# Mutating a nanobody against an M17 leucyl aminopeptidase domain

The starting design is a 122-residue nanobody (VHH) directed at a peptidase M17 leucyl aminopeptidase N-terminal domain-containing protein from Sphingomonadales. All structures are computed, as is every judgment that a mutation strengthens, weakens or preserves binding; nothing is measured.

Target sequence: MGEISARTLGERRGVRFKVAQIDVLTEDVELLVVGMFEHDGSNLPTGGANQLDTVFQGTLSRLREGGIFKGTIGETLMLSTPPPPIKARALMLIGMGGSVPSPHLSIGGLTELAMRTALRMDARSAGCLLTWSEREIPSDLVEETATAMMEGALKAIEEAGKGASGEMDWIFDIRNGDATRTANALEQRLKGGRAQD

Starting binder: QVQLVESGGGLVQPGGSLRLSCAASGFTFGETTFGWYRQAPGKQRELVARFPIFGGTKYADSVKGRFTISGDNAKNTVYLQMNSLKPEDTAVYYCNAQPVSGIFTAGENDYWGQGTQVTVSS

Modelled complex:
Amino acid sequence: MGEISARTLGERRGVRFKVAQIDVLTEDVELLVVGMFEHDGSNLPTGGANQLDTVFQGTLSRLREGGIFKGTIGETLMLSTPPPPIKARALMLIGMGGSVPSPHLSIGGLTELAMRTALRMDARSAGCLLTWSEREIPSDLVEETATAMMEGALKAIEEAGKGASGEMDWIFDIRNGDATRTANALEQRLKGGRAQD
Amino acid sequence: QVQLVESGGGLVQPGGSLRLSCAASGFTFGETTFGWYRQAPGKQRELVARFPIFGGTKYADSVKGRFTISGDNAKNTVYLQMNSLKPEDTAVYYCNAQPVSGIFTAGENDYWGQGTQVTVSS
């Protein structure tokens, strides 16, 4: 049992939210979003960013070590037409900042930035691997983190307005942590938004 | 450096035509989503037309069939051809560019021009 089943959560204004275990190399989406933390004394990124950097022969690590793409909060590296074997049509690497996770302060805004980008590109499919791709979320922060991510995504959809995007499949990665708890929290926020003041 | 400069706005009678230009210095056209937005007095900025990386050109319902977005790589220019203009089209029109290649500070990967005024009036 090494693979988590895909699950459809619901829809908002033409964006169909799904959860699945995402492989950064084989996921066939138009936009793939991957988080990358700042340099922590290692030359290698972790998680999904490390898998991508292997394909790039260490270029991401060199950019980070050289200070060109540091991984600071919201710093973004965009790459169109990534090389094989990457199936995604475009990559968006988003800086996650330093090593301390702050889900209520940063992950929502970073997810909002990613969704806004996907909507403006008219992407028909996107995969989102922010905190799950780099670091595991502590068990007591799973629901808070998932809720913040969905809030950010929904904020971008609301700000884009009616008719600003066509239909899009948006997949949250659930590879790490408590997959069922994460999926349930995402779904609850999507369907019960007005219950949170 | 990158820059977006709109031109071609002005005063025009209902039913008339106008072509807006956006000089888009420093952008790679095959790797940039371009768009035109407008903001009428007292209203929020709204999408008019988009020339996206994925899919086809996109238009607001209120301008379909009347407006056409296009680009000229050789001139680094994006155009908005506006035909059959109506008083409701009166607004400041903004060019927007979103590159899908490069490194961007503070998560900003889109750029805006300063706008050009279009006024449709008798």

Numbering is sequential along each chain and follows no antibody scheme. The binder's CDR3 runs beside a target strand, with Gly107, Phe104 and Gly102 making backbone hydrogen bonds to target Gly74, Thr76 and Met78. Binder Val100 rests against target Met78 and Met121, and binder Asp110 forms a salt bridge with Arg120 on a target helix. In CDR2, Arg50 and Lys58 pair with Asp122 in the target loop that follows, while Phe54 lies among target Glu30, Arg89, Met121 and Ala123.

Each design is compared with the best so far, called the template, and its mutations are carried forward only if it replaces that template.

## The CDR2 and CDR3 loops

Modeling suggests that F54W+S101E+I103V loosens binding greatly. No reliable pose emerges, so only the old contacts can be read. Tryptophan may be too large for the site of binder Phe54, and valine shortens the side chain that reached target Ile68, Phe69 and Leu77.

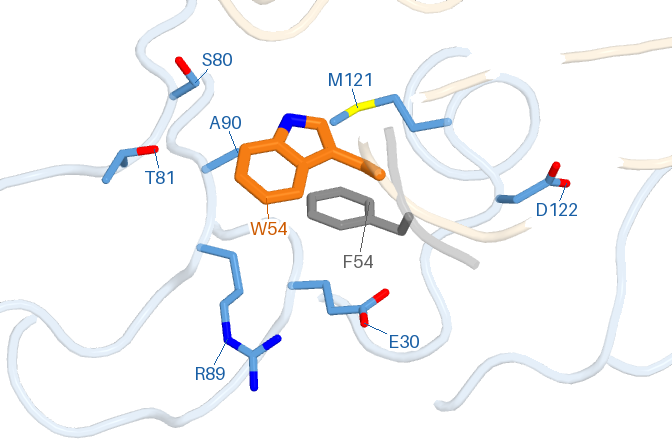
F54W laid onto the template's pose near target Glu30, Arg89 and Met121, with the old side chain gray, the new one orange and target residues blue. In every panel, a dashed line is a polar contact in that particular model; only those that persist from model to model count as bonds in the text.

For I53L+F54P+S101Y, the prediction is much weaker binding, again without a dependable pose. Binder Ile53 and Ser101 only graze the target, so the loss of the well-seated Phe54 ring is the likeliest cause, though it is not isolated.

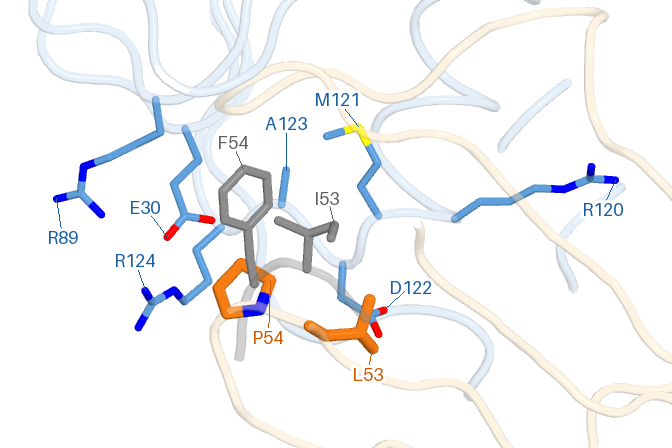
F54P and I53L laid onto the template's pose near target Glu30, Arg89 and Met121.

## CDR1 and the neighboring loops

G30S+E31D+T33V is predicted to make the nanobody bind far better, and it becomes the template. Binder position 30 stays clear of the target, and Asp31 keeps the hydrogen bond that glutamate made to target Ser80. Val33 settles against target Arg120 and Met121, which threonine only brushed. Binder Pro52 and Ile53 also close on Met121, although Arg50 and Val100 lose hydrogen bonds to the target backbone. Better nonpolar cover for Met121 plausibly explains the gain, but no single mutation can be credited.

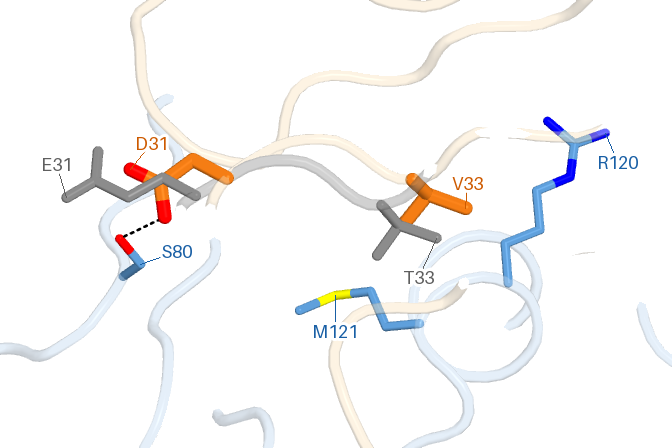
T33V and E31D with target Ser80, Arg120 and Met121.

For the P52L+F54L+F104M variant, computed binding strength falls sharply, and the binder cannot be placed with confidence. Binder Pro52 and Phe54 both covered target Met121, and Phe104 lay against target Met78. The replacements are all hydrophobic, which suggests that shape matters too.

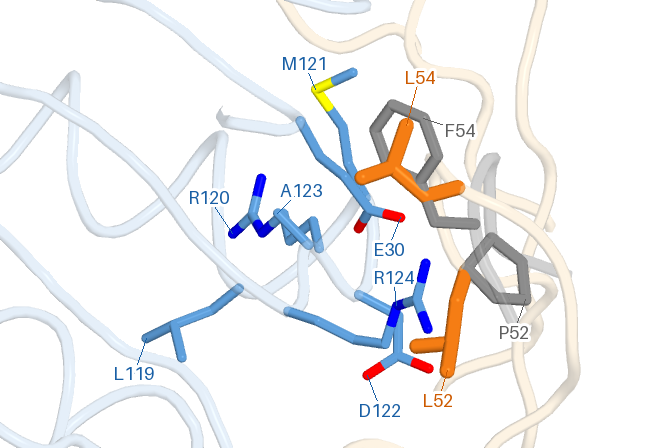
F54L and P52L laid onto the template's pose near target Glu30, Met121 and Asp122.

## Around target Met78 and Met121

The modeled complex indicates that V100T loosens binding. Binder Val100 touches both target methionines, whereas threonine keeps only Met121, and binder Val33 and Pro52 lose their hold on that residue. Binder Arg50 regains a hydrogen bond to the target backbone, but a hydroxyl in place of a methyl apparently suits this nonpolar patch poorly.

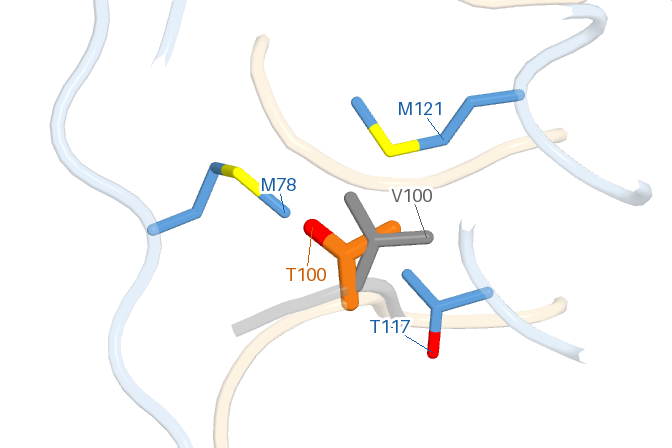
V100T with target Met78, Thr117 and Met121, the earlier binder laid onto the new pose.

With F104L, the predicted result is reduced binding. Leucine keeps the backbone hydrogen bond to target Thr76 and the contact with Met78, and it also leans on Thr76. These contacts do not explain the decline.

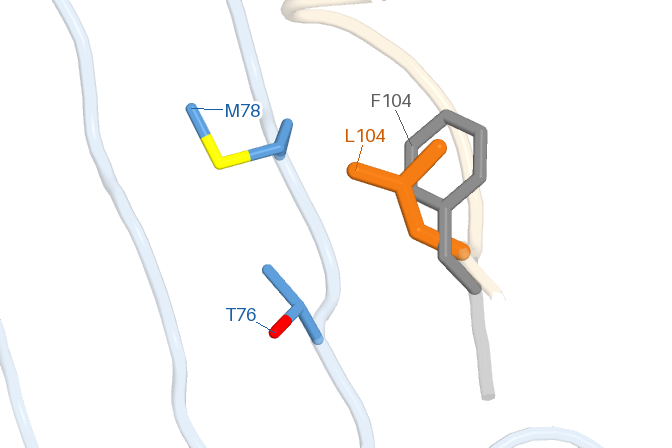
F104L with target Thr76 and Met78.

P52N+Q98F+F104L is expected to make the nanobody bind better, and all three mutations enter the template. Where proline merely rested against target Met121 and Asp122, Asn52 hydrogen-bonds to their backbone. Binder Phe98 replaces glutamine against target Arg120, and Arg50 gains a salt bridge to target Asp122, while Val33 loses its contacts. Because F104L alone is unfavorable, the benefit probably comes from Asn52, Phe98 or both.

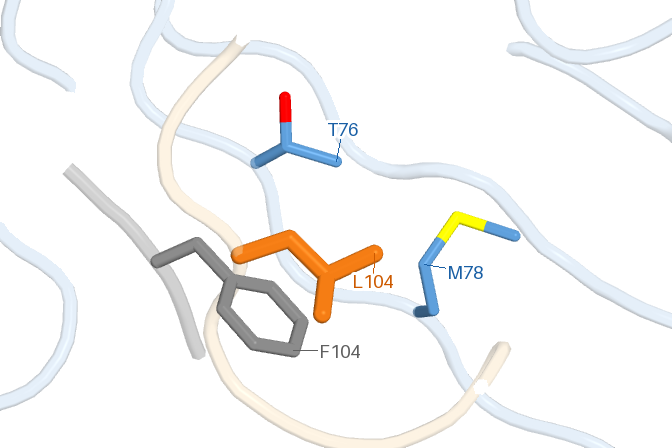
F104L with target Thr76 and Met78.

## Around target Arg120 and Asp122

For R50D+N52L+K58T, predicted binding strength drops steeply and no credible pose remains. The binder gives up the salt bridges from Arg50 and Lys58 to target Asp122, and puts an acid near it. Leucine also cannot make the side-chain hydrogen bonds of Asn52.

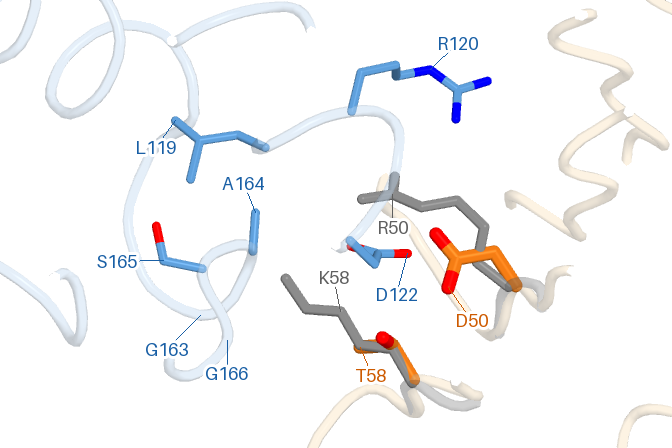
K58T and R50D laid onto the template's pose near target Arg120, Asp122 and Ala164.

The calculations suggest that R50W+F98L+V100T greatly loosens binding, leaving the pose uncertain. Tryptophan cannot pair with target Asp122 as arginine did, leucine offers target Arg120 no flat ring, and V100T is already unfavorable alone.

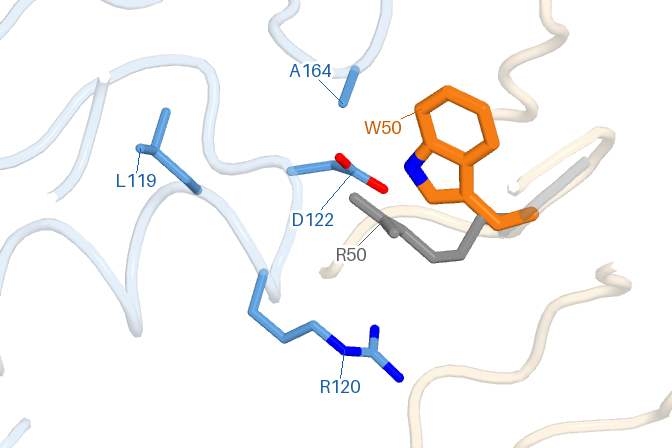
R50W laid onto the template's pose near target Leu119, Arg120 and Asp122.

For F98D+G102D+L104Y, the forecast is much reduced binding, with no trustworthy pose. The ring against target Arg120 is removed. Binder positions 102 and 104 bond through their backbone to target Met78 and Thr76, and larger, more polar side chains may disturb that pairing.

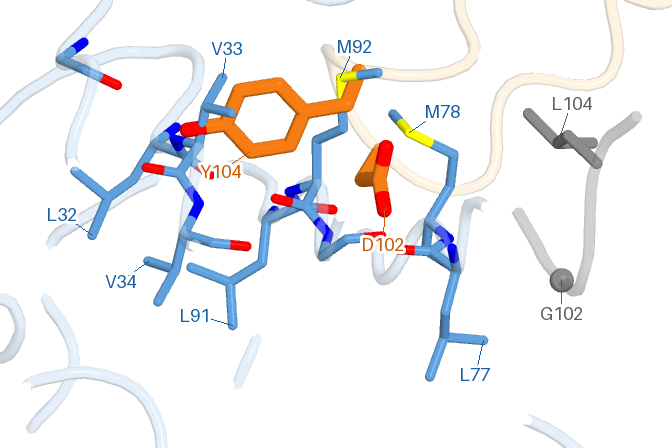
L104Y and G102D laid onto the template's pose near target Leu77, Met78 and Leu91.

I53M+F54R+D110Y is predicted to make the nanobody bind far worse, and its placement is unresolved. Binder Ile53 had only glancing contacts. However, arginine at 54 brings positive charge toward target Arg89, and tyrosine at 110 forfeits the salt bridge to target Arg120; either could be costly.

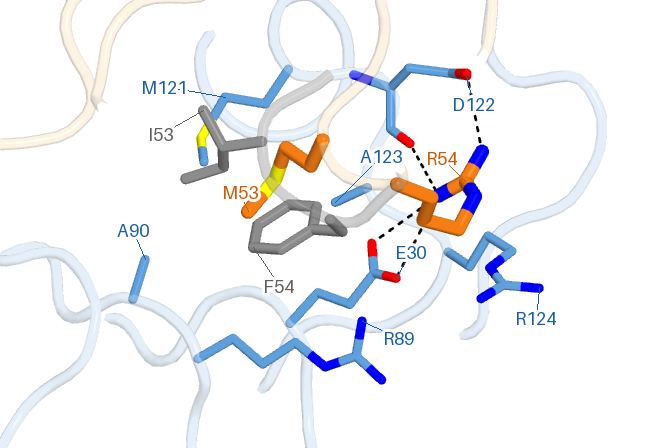
F54R and I53M with target Glu30, Arg89 and Met121.

For R50Q+N52L+F98Y, modeled binding strength shrinks greatly, and the pose shifts. Binder Gln50 bonds to the backbone of target Arg120 but has no salt bridge to Asp122, and Leu52 merely touches Asp122. A new hydrogen bond from binder Tyr98 to target Thr117 apparently cannot offset these losses.

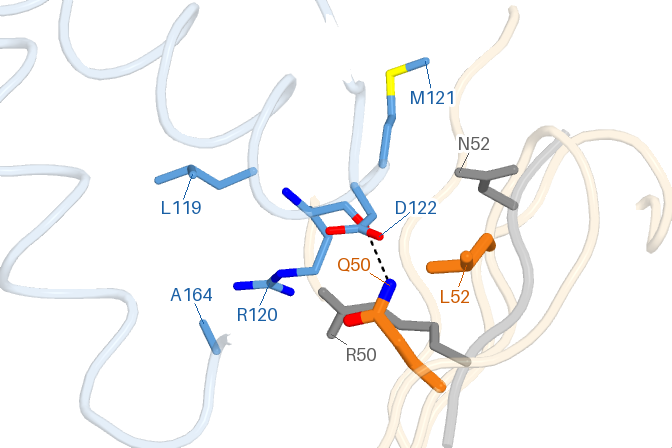
R50Q and N52L with target Arg120, Met121 and Asp122.

The modeled complex suggests that R50E+N52L+N96Q loosens binding, also with a shift in pose. Binder Glu50 forms a salt bridge with target Arg120 instead of Asp122, and Gln96 keeps the hydrogen bond to Arg120. But the Asn52 hydrogen bonds are gone, binder Asp31 leaves target Ser80, and binder Phe54 leaves target Glu30 and Arg89. The new charge pair seems to come at the expense of the wider fit.

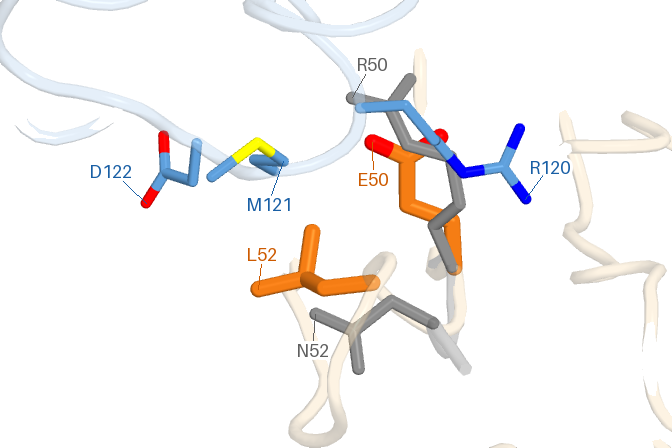
R50E and N52L with target Arg120, Met121 and Asp122, the earlier binder laid onto the new pose.

## CDR3 along the target strand and helix

With V100Y+G102M+A106K, the prediction is a large loss of binding and no settled pose. Three small binder residues, lying at target Met121, Met78 and Leu113 respectively, all become large. Crowding is a reasonable inference.

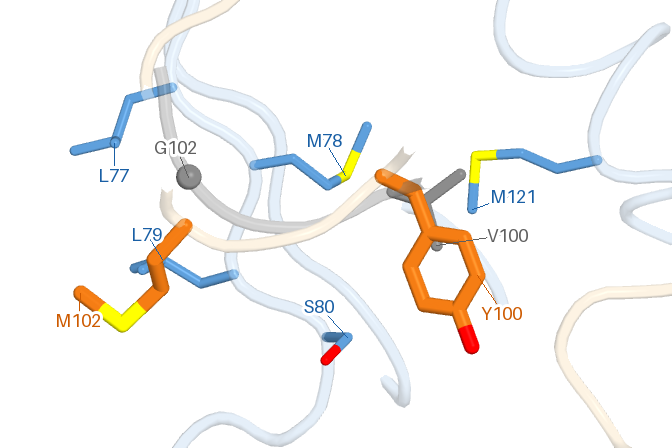
V100Y and G102M with target Leu77, Met78, Ser80 and Met121.

F54P+N96R+F98Y is expected to make the nanobody bind much worse, and it too lacks a reliable pose. The binder loses its Phe54 ring, and arginine replaces Asn96, which hydrogen-bonded to target Arg120. That would bring like charges together.

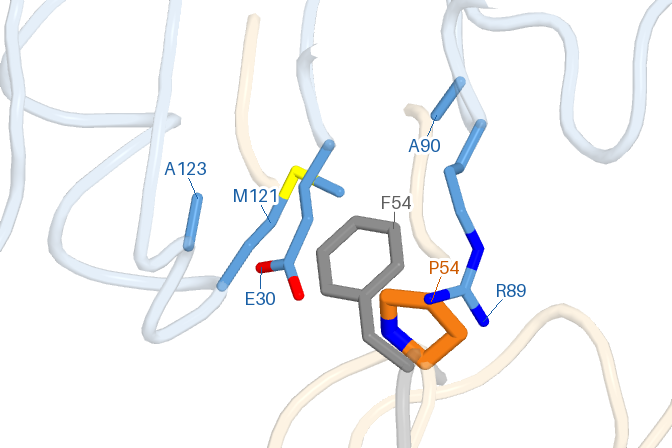
F54P laid onto the template's pose near target Glu30, Arg89 and Met121.

For A97I+F98Y+S101K, computed binding strength declines. Binder Tyr98 still lies against target Arg120, Lys101 remains peripheral, and Ile97 loses alanine's faint contact with Arg120. Binder Asn52 drops its hydrogen bond to target Asp122, but the contacts do not show which mutation is responsible.

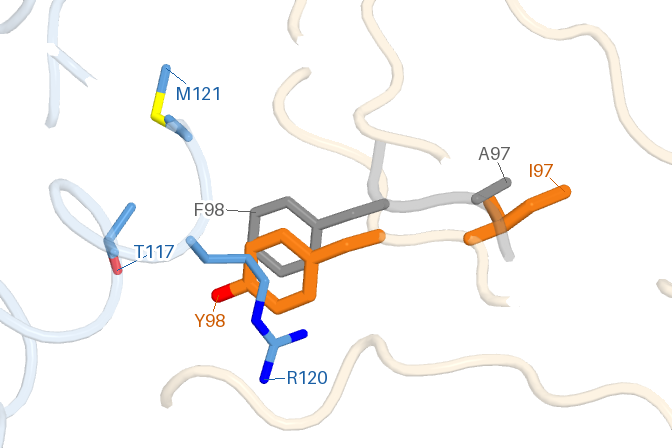
F98Y and A97I with target Thr117, Arg120 and Met121.

The model suggests that N96E leaves binding about the same, so the template is retained. The hydrogen bond to target Arg120 becomes a salt bridge. Binder Asp110 already pairs with that arginine, which may be why another acid adds little.

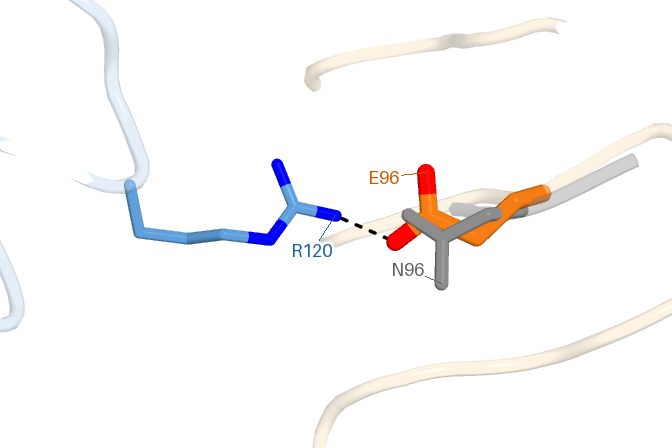
N96E with target Arg120.

## CDR2 near target Arg124

For G56R, the predicted effect is enhanced binding, and this design becomes the template. Glycine only skimmed target Arg124. Arginine lies against it, forms a salt bridge with target Glu30 and hydrogen-bonds to the backbone of target Asp122. These gains appear to outweigh the like charge of Arg124 and small losses elsewhere, including the hydrogen bond from binder Lys58 to target Ala164.

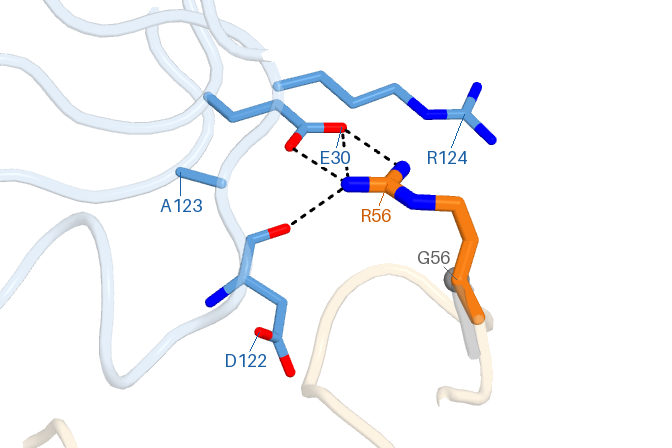
G56R with target Glu30, Asp122, Ala123 and Arg124.

## The resulting interface

The best design carries G30S+E31D+T33V+P52N+G56R+Q98F+F104L. It is predicted to bind far better than the starting design, with a confidently modeled interface.

Final binder: QVQLVESGGGLVQPGGSLRLSCAASGFTFSDTVFGWYRQAPGKQRELVARFNIFGRTKYADSVKGRFTISGDNAKNTVYLQMNSLKPEDTAVYYCNAFPVSGILTAGENDYWGQGTQVTVSS

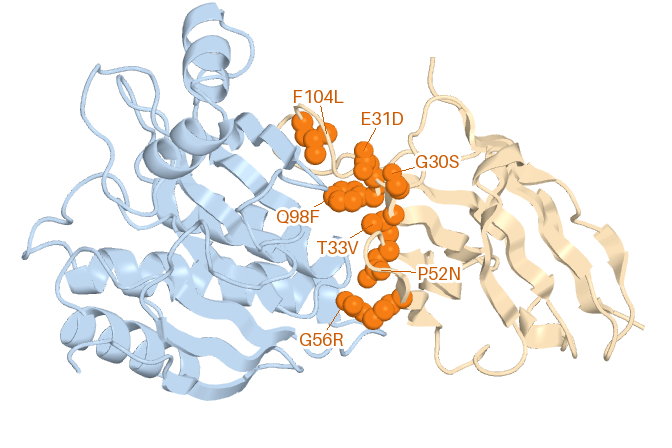
The whole final complex, with the target pale blue, the binder pale orange and side chains that differ from the start as orange spheres.

Along the target strand, the predictions favor a CDR3 that pairs with the backbone of Thr76 and Met78. The best design keeps glycine at 102 and nonpolar side chains at 103 and 104, and valine at 100 is preferred to threonine between target Met78 and Met121. At target Arg120, the favored arrangement combines binder Phe98, an acid at 110 and a hydrogen-bond acceptor at 96, neutral or acidic.

At the target's Asp122 loop, the predictions favor basic residues at binder positions 50 and 58, Asn52 bonding to the backbone, Phe54 against target Met121 and Ala123, and Arg56 reaching target Glu30. They disfavor replacing Phe54 or Arg50, placing leucine at 52, and enlarging Gly102, although those mutations appear only in combinations and their individual costs remain uncertain.